# A nanobody against a Phytophthora RxLR effector

The starting design is a 125-residue nanobody that sits with all three CDR loops against a mostly helical face of an RxLR effector protein from Phytophthora parasitica.

Target: MFSSSVSKAASKKYLRNSDIYDKMLPDNSKYLETLAVWKTQEYSIGKVERAMKKLDRDSDEITYITNGYKAFLESGNVRLK

Starting nanobody: QVQLVESGGGVVQPGRSLRLSCAASGSSFIILNMGWYRQAPGKQRELVASIYPFRGYTNYADSVKGRFTISRDNSKNTMYLQMNSLKPEDTAVYYCYAVTLEDLIRYGSGDYAYWGQGTQVTVSS

Structure prediction before any mutation:
């Protein structure tokens, strides 16, 4: 059972903000922080991908972020300090 | 794991140019960021330049801005440092480094970088 605690409208508003991606891409700590937030909010990889496409982000950025999020989810209990 | 090999160092006169290369090889990792540090005798290692895989994400030490240009050829897994208008104070061993996405996620920190063996750059008349 996947969480239904996150509204569709709230997640769209949050993810459709280029500032998130602009801050995470050049900053390793912010990159990890952001992935951890997405995991906690139970955003799917597809939801992130669609939001970045809506923002017209470059395909290389989308691939880097979705591949990183996939790897983060597959690593299990990686914890930020 | 990633292995890094630097090349292109040497002895040059002030005002001349050198181009350093750093070739990455090994397992199929996604390299997050790469860069160059340098260390002169008796000094601490200092960041010279860094580059992310995305266009426009580069950083330079103030002492090299406008003279050095970092670039990356992802098809060859190779990073370059073009060093123009070289000065005696640029004399140092230059080390390349790389951080992989996988190790960043695994260890939760960018402290786990791979390093090359270093290449000597000497600028003297």
């Amino acid at each position: 059972m996947f969480s239904s605690s996150v509204s569709k409208a709230a997640s769209k508003k949050y993810l459709r903000n280029s500032d998130i991606y602009d801050k995470m891409l050049p900053d390793n700590s912010k990159y990890l922080e952001t992935l951890a937030v997405w995991k906690t909010q139970e955003y799917s990889i597809g939801k992130v991908e669609r939001a970045m496409k809506k923002l017209d982000r470059d395909s290389d950025e989308i691939t880097y972020i979705t591949n990183g999020y996939k790897a983060f989810l597959e690593s299990g209990n990686v914890r930020l300090k | 794991q990633v292995q890094l090999v630097e090349s292109g160092g040497g002895v040059v006169q002030p005002g001349r140019s050198l181009r350093l290369s750093c070739a990455a090889s090994g397992s199929s990792f996604i390299i997050l960021n790469m860069g160059w540090y340098r260390q002169a005798p008796g000094k601490q290692r200092e960041l010279v330049a860094s580059i992310y895989p995305f266009r426009g994400y580069t950083n330079y030490a103030d002492s090299v801005k406008g003279r050095f240009t970092i670039s990356r050829d992802n098809s060859k897994n190779t990073m370059y440092l073009q060093m123009n208008s070289l000065k005696p104070e640029d004399t140092a061993v230059y080390y390349c480094y790389a951080v992989t996405l996988e190790d960043l996620i695994r260890y939760g920190s960018g402290d786990y970088a791979y390093w090359g063996q270093g290449t000597q750059v000497t600028v003297s008349s």

Numbering runs sequentially along each chain, without an antibody scheme. All structures and effects on binding here are computed, not measured.

The binder's CDR1 lies against target Asn28, Tyr64 and Asn67. CDR2 reaches target Leu25, Pro26, Asn28, Glu61 and Tyr64, while CDR3 covers a largely nonpolar stretch including target Tyr31, Leu32, Gly68 and Phe72. Every substitution is in the binder, and each design is compared with its parent, the best design so far.

## CDR2 and the target's Pro26

Binder Tyr52 rests on target Pro26 and hydrogen-bonds to its backbone and to Asn28. If we introduce Tyr52Glu, should we expect improvement? No, expect a decline. The design cannot be placed reliably on the target. A negative charge may be unwelcome near target Asp27.

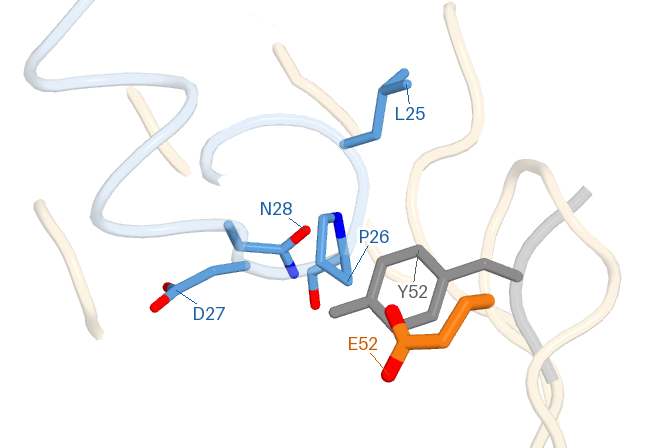
Tyr52Glu near target Pro26, Asp27 and Asn28, with the old side chain gray, the new one orange and target residues blue. The close-ups each come from a single predicted structure, whose polar contacts are dashed; a bond that most other predictions lack is treated as absent in the text.

Is Tyr52Lys, replacing the same ring over target Pro26, a predicted gain, loss or neutral change? A large gain, and this design becomes the parent. Lysine still lies on Pro26 and hydrogen-bonds to target Asn28 and Tyr64. Its long chain probably stands in for the ring while its positive tip suits the acidic neighborhood.

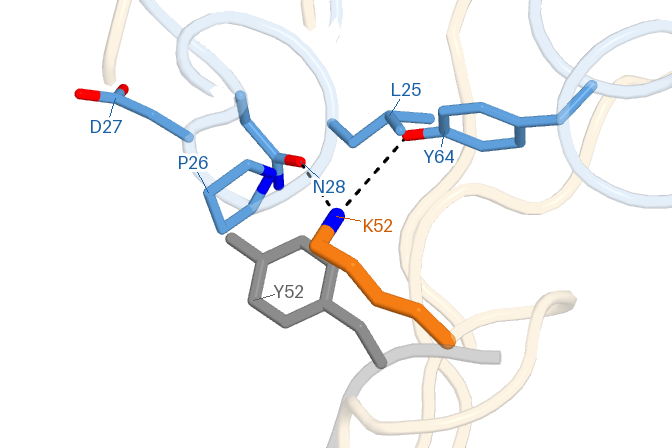
Tyr52Lys with target Pro26, Asn28 and Tyr64.

What is the verdict on Ile31Phe, Lys52Ala and Arg55Asn together? In the parent, Ile31 grazes target Tyr64, Lys52 engages Pro26, Asn28 and Tyr64, and Arg55 forms a salt bridge with Asp58. The prediction is detrimental. The binder shifts, and Phe31 settles on target Asp60, Thr63 and Tyr64, but Ala52 hardly reaches the target and the salt bridge disappears. The added packing apparently cannot offset those losses.

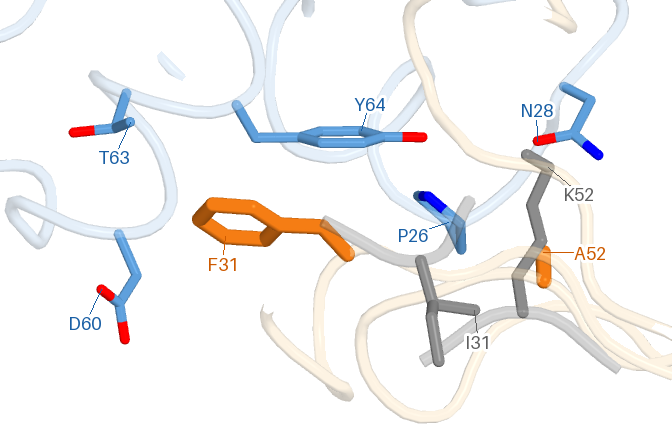
Lys52Ala and Ile31Phe near target Pro26, Asn28, Asp60 and Tyr64, with the old binder laid onto the new pose.

## CDR1 and CDR3 around the target's Asn28

Binder Leu104 touches target Asn28 and Leu32, Ile105 sits on target Leu32 and Phe72 with a backbone hydrogen bond to Arg79, and Asp111 has no lasting contact. With Leu104Gly, Ile105Met and Asp111Leu, does predicted binding drop? Yes, sharply. No dependable pose emerges. Removing the leucine's nonpolar bulk is a plausible cause, though the substitutions cannot be separated.

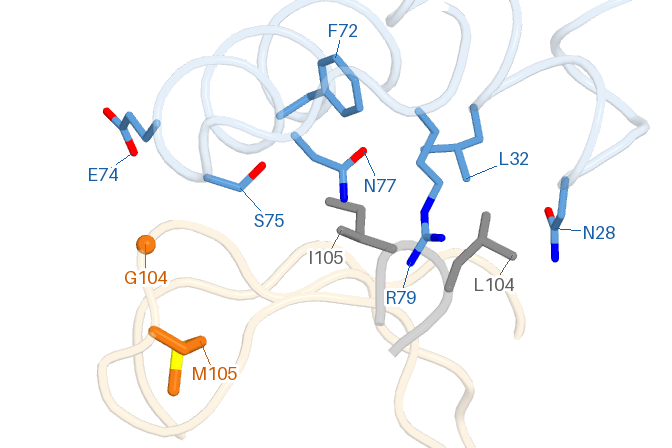
Ile105Met and Leu104Gly, overlaid on the parent's pose, near target Asn28, Leu32, Phe72 and Arg79.

Binder Leu32 nestles against target Asn28, Tyr31 and Tyr64, while Arg106 makes no regular contact. Would a design with Leu32Met and Arg106Pro be preferred? No, the parent is predicted to bind far better. The variant's placement is uncertain. Proline may distort CDR3, or methionine may fit poorly.

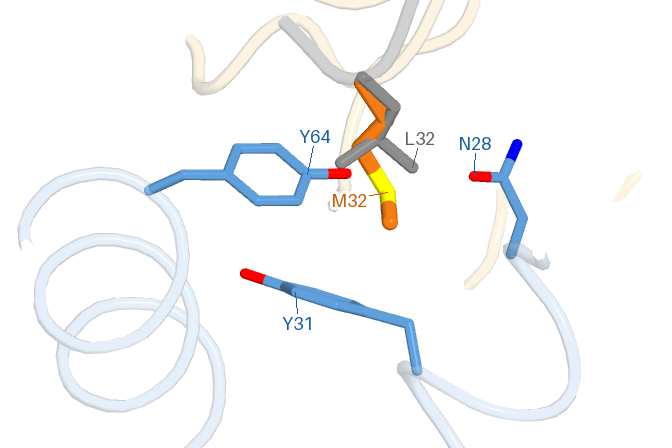
Leu32Met with target Asn28, Tyr31 and Tyr64.

If we introduce Leu32Gly at that same site, along with Gly110Asp at a CDR3 position without steady contact, should we expect improvement? Yes, improvement is expected, and both substitutions carry forward. Gly32 only brushes target Tyr64, while Asp110 hydrogen-bonds to Asn28. The pose shifts: binder Leu101 gains target Tyr64 and Asn67, and Leu104 gains Tyr31, although Asn33 and Lys52 lose their hydrogen bonds. Removing the leucine may let CDR3 settle closer, but neither substitution can be credited alone.

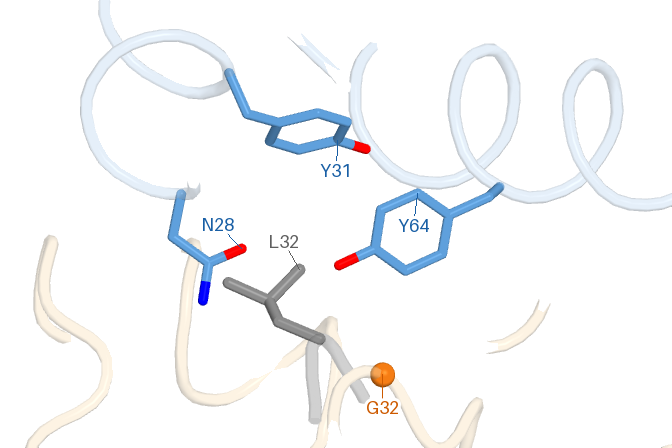
Leu32Gly beside target Asn28, Tyr31 and Tyr64.

## CDR2 between the acidic patch and Pro26

Binder Pro53 touches target Tyr64, Phe54 lies on Leu25, Glu61 and Tyr64, and Arg55 grazes Asp58. Do Pro53Val, Phe54Ile and Arg55Gly amount to a predicted gain, loss or neither? A gain, making this the new parent. Ile54 fits against target Asp60, Glu61 and Tyr64, while Val53 and Gly55 have no consistent contact. Binder Ile30 picks up Tyr64, and Asn33 and Lys52 regain their hydrogen bonds to Asn28. The remodelled loop may seat its neighbors better.

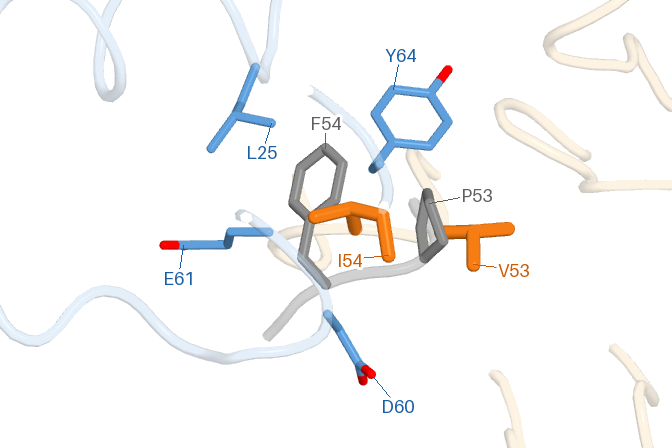
Phe54Ile and Pro53Val near target Leu25, Asp60, Glu61 and Tyr64.

What is the verdict on Gly32Leu, Ile54Phe and Gly55Arg, which restore starting residues? At present Gly32 brushes target Tyr64, Ile54 meets Asp60, Glu61 and Tyr64, and Gly55 stays clear. The computed effect is strongly detrimental. Leu32 lies on Tyr64, Phe54 adds target Leu25, and Arg55 forms salt bridges with Asp58, Asp60 and Glu61. However, binder Leu101 loses Tyr64 and Asn67, and Leu104 loses Tyr31. That CDR3 packing seems to matter more than the new charge pairs.

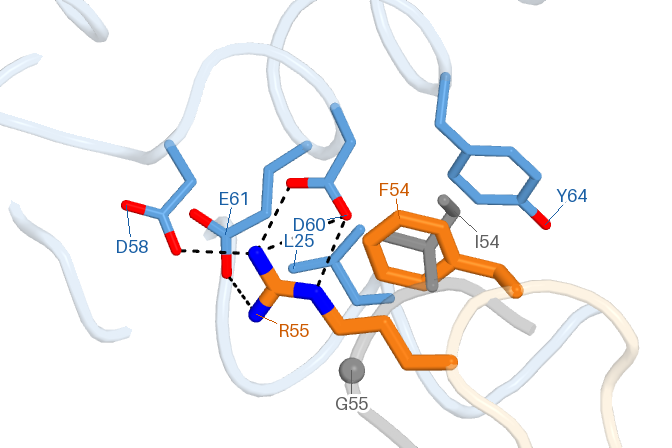
Ile54Phe and Gly55Arg with target Leu25, Asp58, Asp60, Glu61 and Tyr64.

Binder Ile31 now has no steady contact, and Lys52 engages target Pro26 and Asn28. With Ile31Trp and Lys52Leu, does predicted binding drop? Yes, steeply, and no convincing pose is found. Leucine offers neither lysine's charge nor its hydrogen bond, though the bulky tryptophan could also interfere.

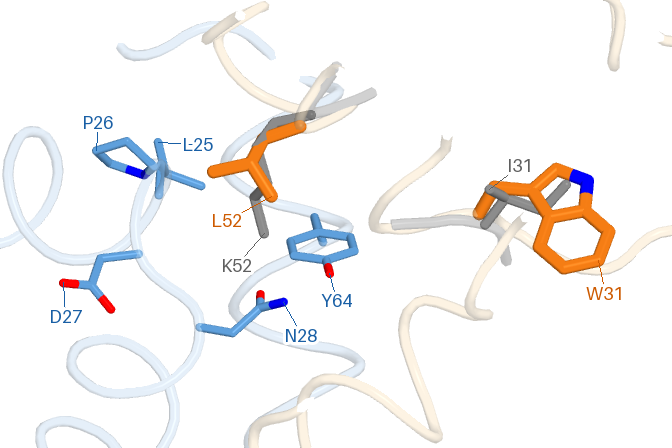
Lys52Leu and Ile31Trp, overlaid on the parent's pose, near target Pro26, Asn28 and Tyr64.

Binder Tyr57 covers target Leu25 and Pro26. Would Tyr57Met be preferred over the parent? No, the parent is expected to bind much better. Methionine keeps Pro26 but loses Leu25, suggesting that the full tyrosine side chain is needed to span both.

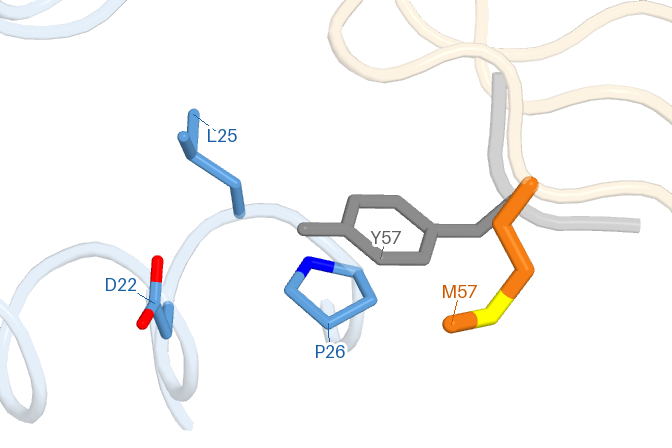
Tyr57Met near target Asp22, Leu25 and Pro26.

Binder Ile54 lies against target Asp60, Glu61 and Tyr64, and Asp110 hydrogen-bonds to Asn28. If we introduce Ile54Thr and Asp110Thr, should we expect improvement? No, expect a decline. Thr54 loses Asp60, and Thr110 scarcely reaches Asn28. Binder Lys52 gains target Leu25, but Leu104 loses Tyr31. Threonine may fall short at either site.

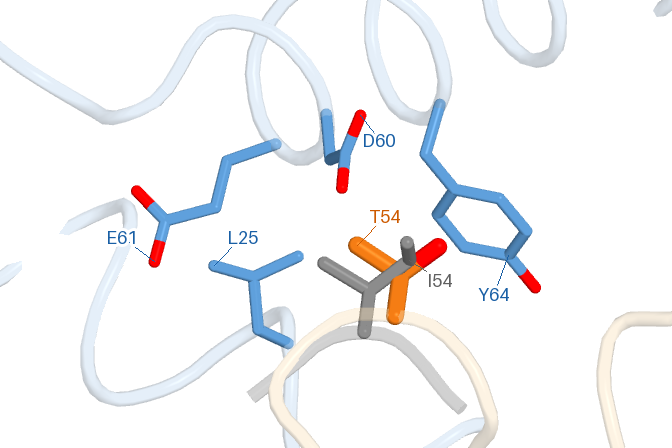
Ile54Thr with target Asp60, Glu61 and Tyr64.

## CDR3 and its neighbors on the target's helices

Binder Tyr57 spans target Leu25 and Pro26, and Leu104 contacts target Asn28, Tyr31 and Leu32. Are Tyr57Phe and Leu104Phe together a predicted gain, loss or neutral change? A large loss. Phe57 loses Leu25, as methionine does, hinting that the hydroxyl matters. Phe104 keeps the leucine's partners and Ile105 gains Tyr31, but binder Asn33 loses its hydrogen bond to Asn28 and Asp110 no longer presses against it. The ring at 104 may crowd that site.

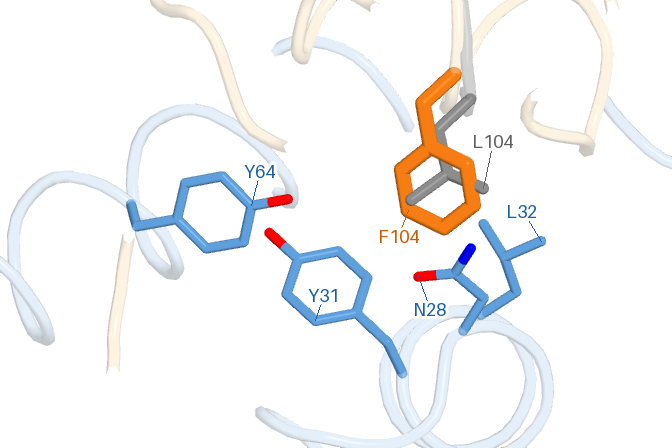
Leu104Phe with target Asn28, Tyr31 and Leu32.

Binder Gly108 grazes target Leu32 and Arg79, and Ser109 grazes the same leucine. What is the verdict on Gly108Thr with Ser109Gly? It is predicted to be highly detrimental, with no trustworthy pose. Such light contacts do not explain the result; CDR3 may need a backbone shape that glycine permits at 108.

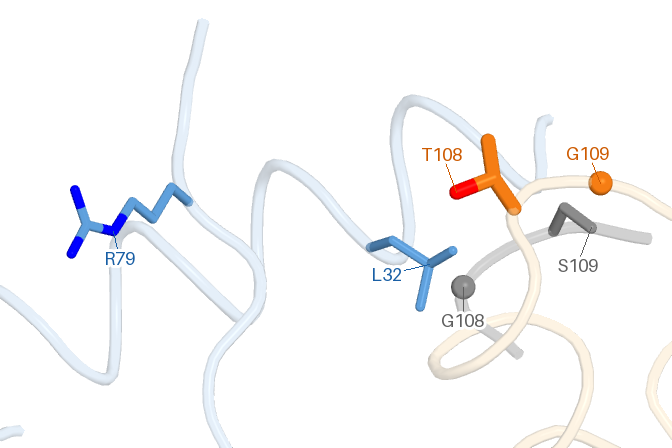
Gly108Thr and Ser109Gly near target Leu32 and Arg79.

Binder Ile30 sits on target Tyr64 and Asn67, Leu101 fits among Tyr31, Tyr64, Asn67 and Gly68, and Ser109 skims target Leu32. With Ile30Ser, Leu101Trp and Ser109Phe, does predicted binding drop? Yes, greatly. The model finds no settled arrangement. Tryptophan may overfill the leucine's site and serine gives up nonpolar surface, but their shares are unknown.

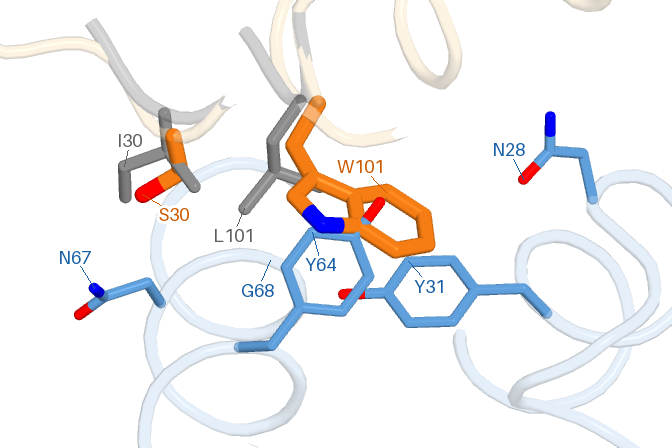
Leu101Trp and Ile30Ser, overlaid on the parent's pose, near target Tyr31, Tyr64, Asn67 and Gly68.

Binder Asn33 hydrogen-bonds to target Asn28, and Leu104 touches target Asn28, Tyr31 and Leu32. Would Asn33Tyr with Leu104Phe be preferred? No, the prediction strongly favors the parent. Phe104 retains those contacts, but Tyr33 only brushes Asn28. Binder Asp110 also lets go of Asn28, and Ile30 of Tyr64. The larger side chains probably disturb the polar cluster.

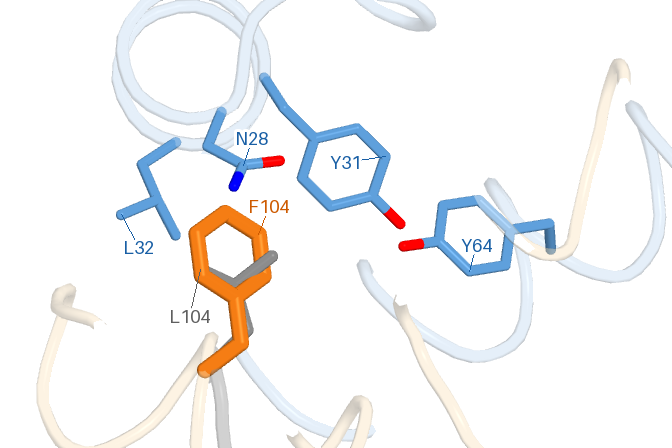
Leu104Phe beside target Asn28, Tyr31, Leu32 and Tyr64.

## The polar cluster and the adjoining helices

Binder Lys52 rests on target Pro26 and hydrogen-bonds to Asn28. If we introduce Lys52Gln, should we expect improvement? No, expect a large decline. Glutamine preserves both interactions, although binder Asn33 loses its bond to Asn28. A hydrogen bond from position 52 appears insufficient, and lysine's charge or reach may be the difference.

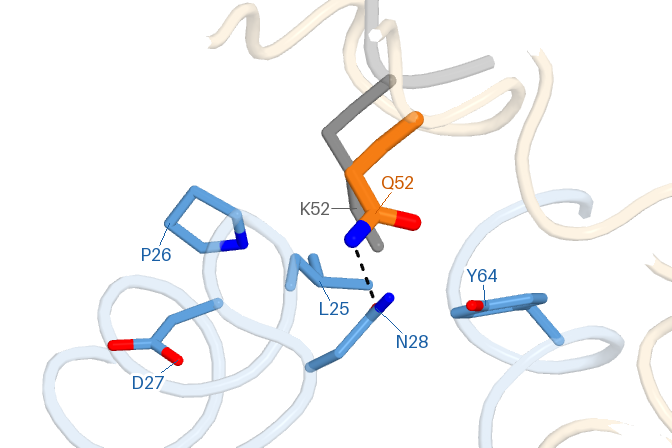
Lys52Gln with target Pro26, Asp27 and Asn28.

Is Asn33Tyr alone, replacing the CDR1 residue bonded to target Asn28, a predicted gain, loss or neutral change? A large loss. Tyrosine makes only glancing contact and the hydrogen bond is gone, suggesting that this site needs a compact polar group. This substitution could by itself account for the decline seen when it is paired with Leu104Phe.

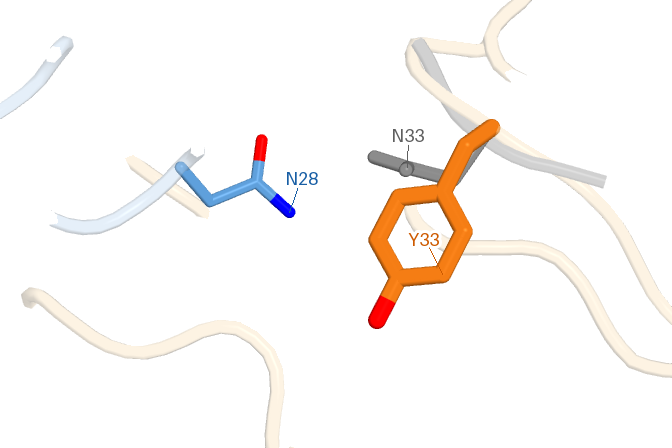
Asn33Tyr beside target Asn28.

Binder Gly32 brushes target Tyr64, Lys52 engages Pro26 and Asn28, and Ile54 meets Asp60, Glu61 and Tyr64. What is the verdict on Gly32Leu, Lys52Gln and Ile54Phe? The modelled effect is strongly detrimental. The new leucine grazes Asn28, and Gln52 hydrogen-bonds to the backbone of target Leu25 instead of to Asn28. Phe54 gains Leu25 while binder Tyr57 loses it. Since Lys52Gln is costly alone, the other substitutions need not be responsible.

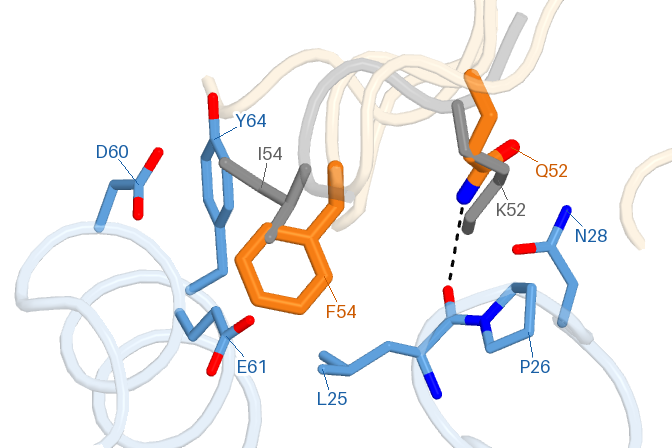
Ile54Phe and Lys52Gln with target Leu25, Pro26, Asn28, Glu61 and Tyr64.

Binder Leu101 fits among target Tyr31, Tyr64, Asn67 and Gly68. With Leu101Ile, does predicted binding drop? Yes, sharply. Isoleucine keeps only Tyr64 and Gly68. Binder Lys52 gains a hydrogen bond to Tyr64, but Ile30 loses that residue and Ile105 loses Gly68. The isomers are equal in size, so branching closer to the backbone probably spoils the fit.

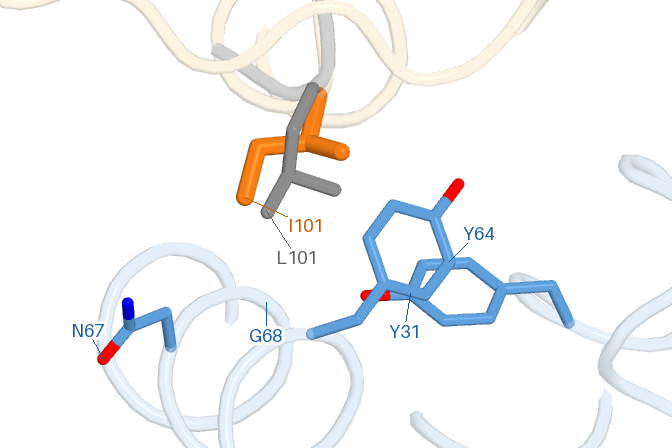
Leu101Ile with target Tyr31, Tyr64, Asn67 and Gly68.

## What this target wants

The best design carries Leu32Gly, Tyr52Lys, Pro53Val, Phe54Ile, Arg55Gly and Gly110Asp. It has a confidently modelled interface and is predicted to bind far better than the start.

Its sequence: QVQLVESGGGVVQPGRSLRLSCAASGSSFIIGNMGWYRQAPGKQRELVASIKVIGGYTNYADSVKGRFTISRDNSKNTMYLQMNSLKPEDTAVYYCYAVTLEDLIRYGSDDYAYWGQGTQVTVSS

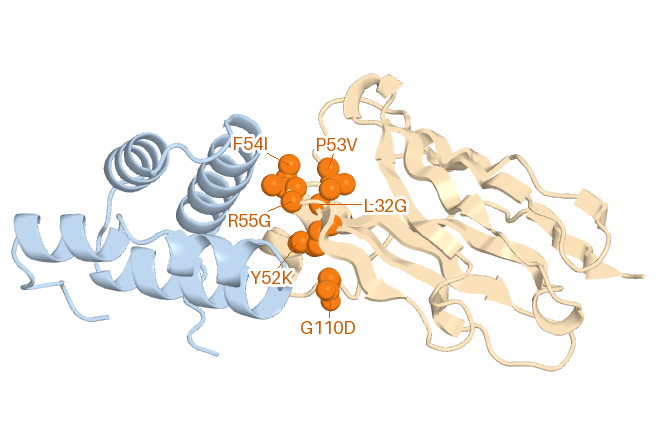
The whole complex, with the target pale blue, the binder pale orange and side chains that differ from the start as orange spheres.

The predictions favor polar partners around target Asn28: a compact asparagine at binder position 33, a long, positive lysine at 52, and aspartate at 110. They also favor closely fitted packing, with binder Tyr57 across target Leu25 and Pro26, and Leu101 among target Tyr31, Tyr64, Asn67 and Gly68. Single substitutions support the choices at 33, 52, 57 and 101.

Evidence for the rest comes from combined changes. It favors aliphatic side chains at binder positions 30 and 54 against target Tyr64, at 104 against Tyr31, and at 105 against Gly68, Ala71 and Phe72, together with glycine at 32, 55 and 108.

The predictions argue against glutamate or glutamine at 52, tyrosine at 33, methionine at 57 and isoleucine at 101. Designs that put large rings at 101 or 104 also fare poorly, as does gaining salt bridges to the target's acidic patch at the cost of CDR3 packing.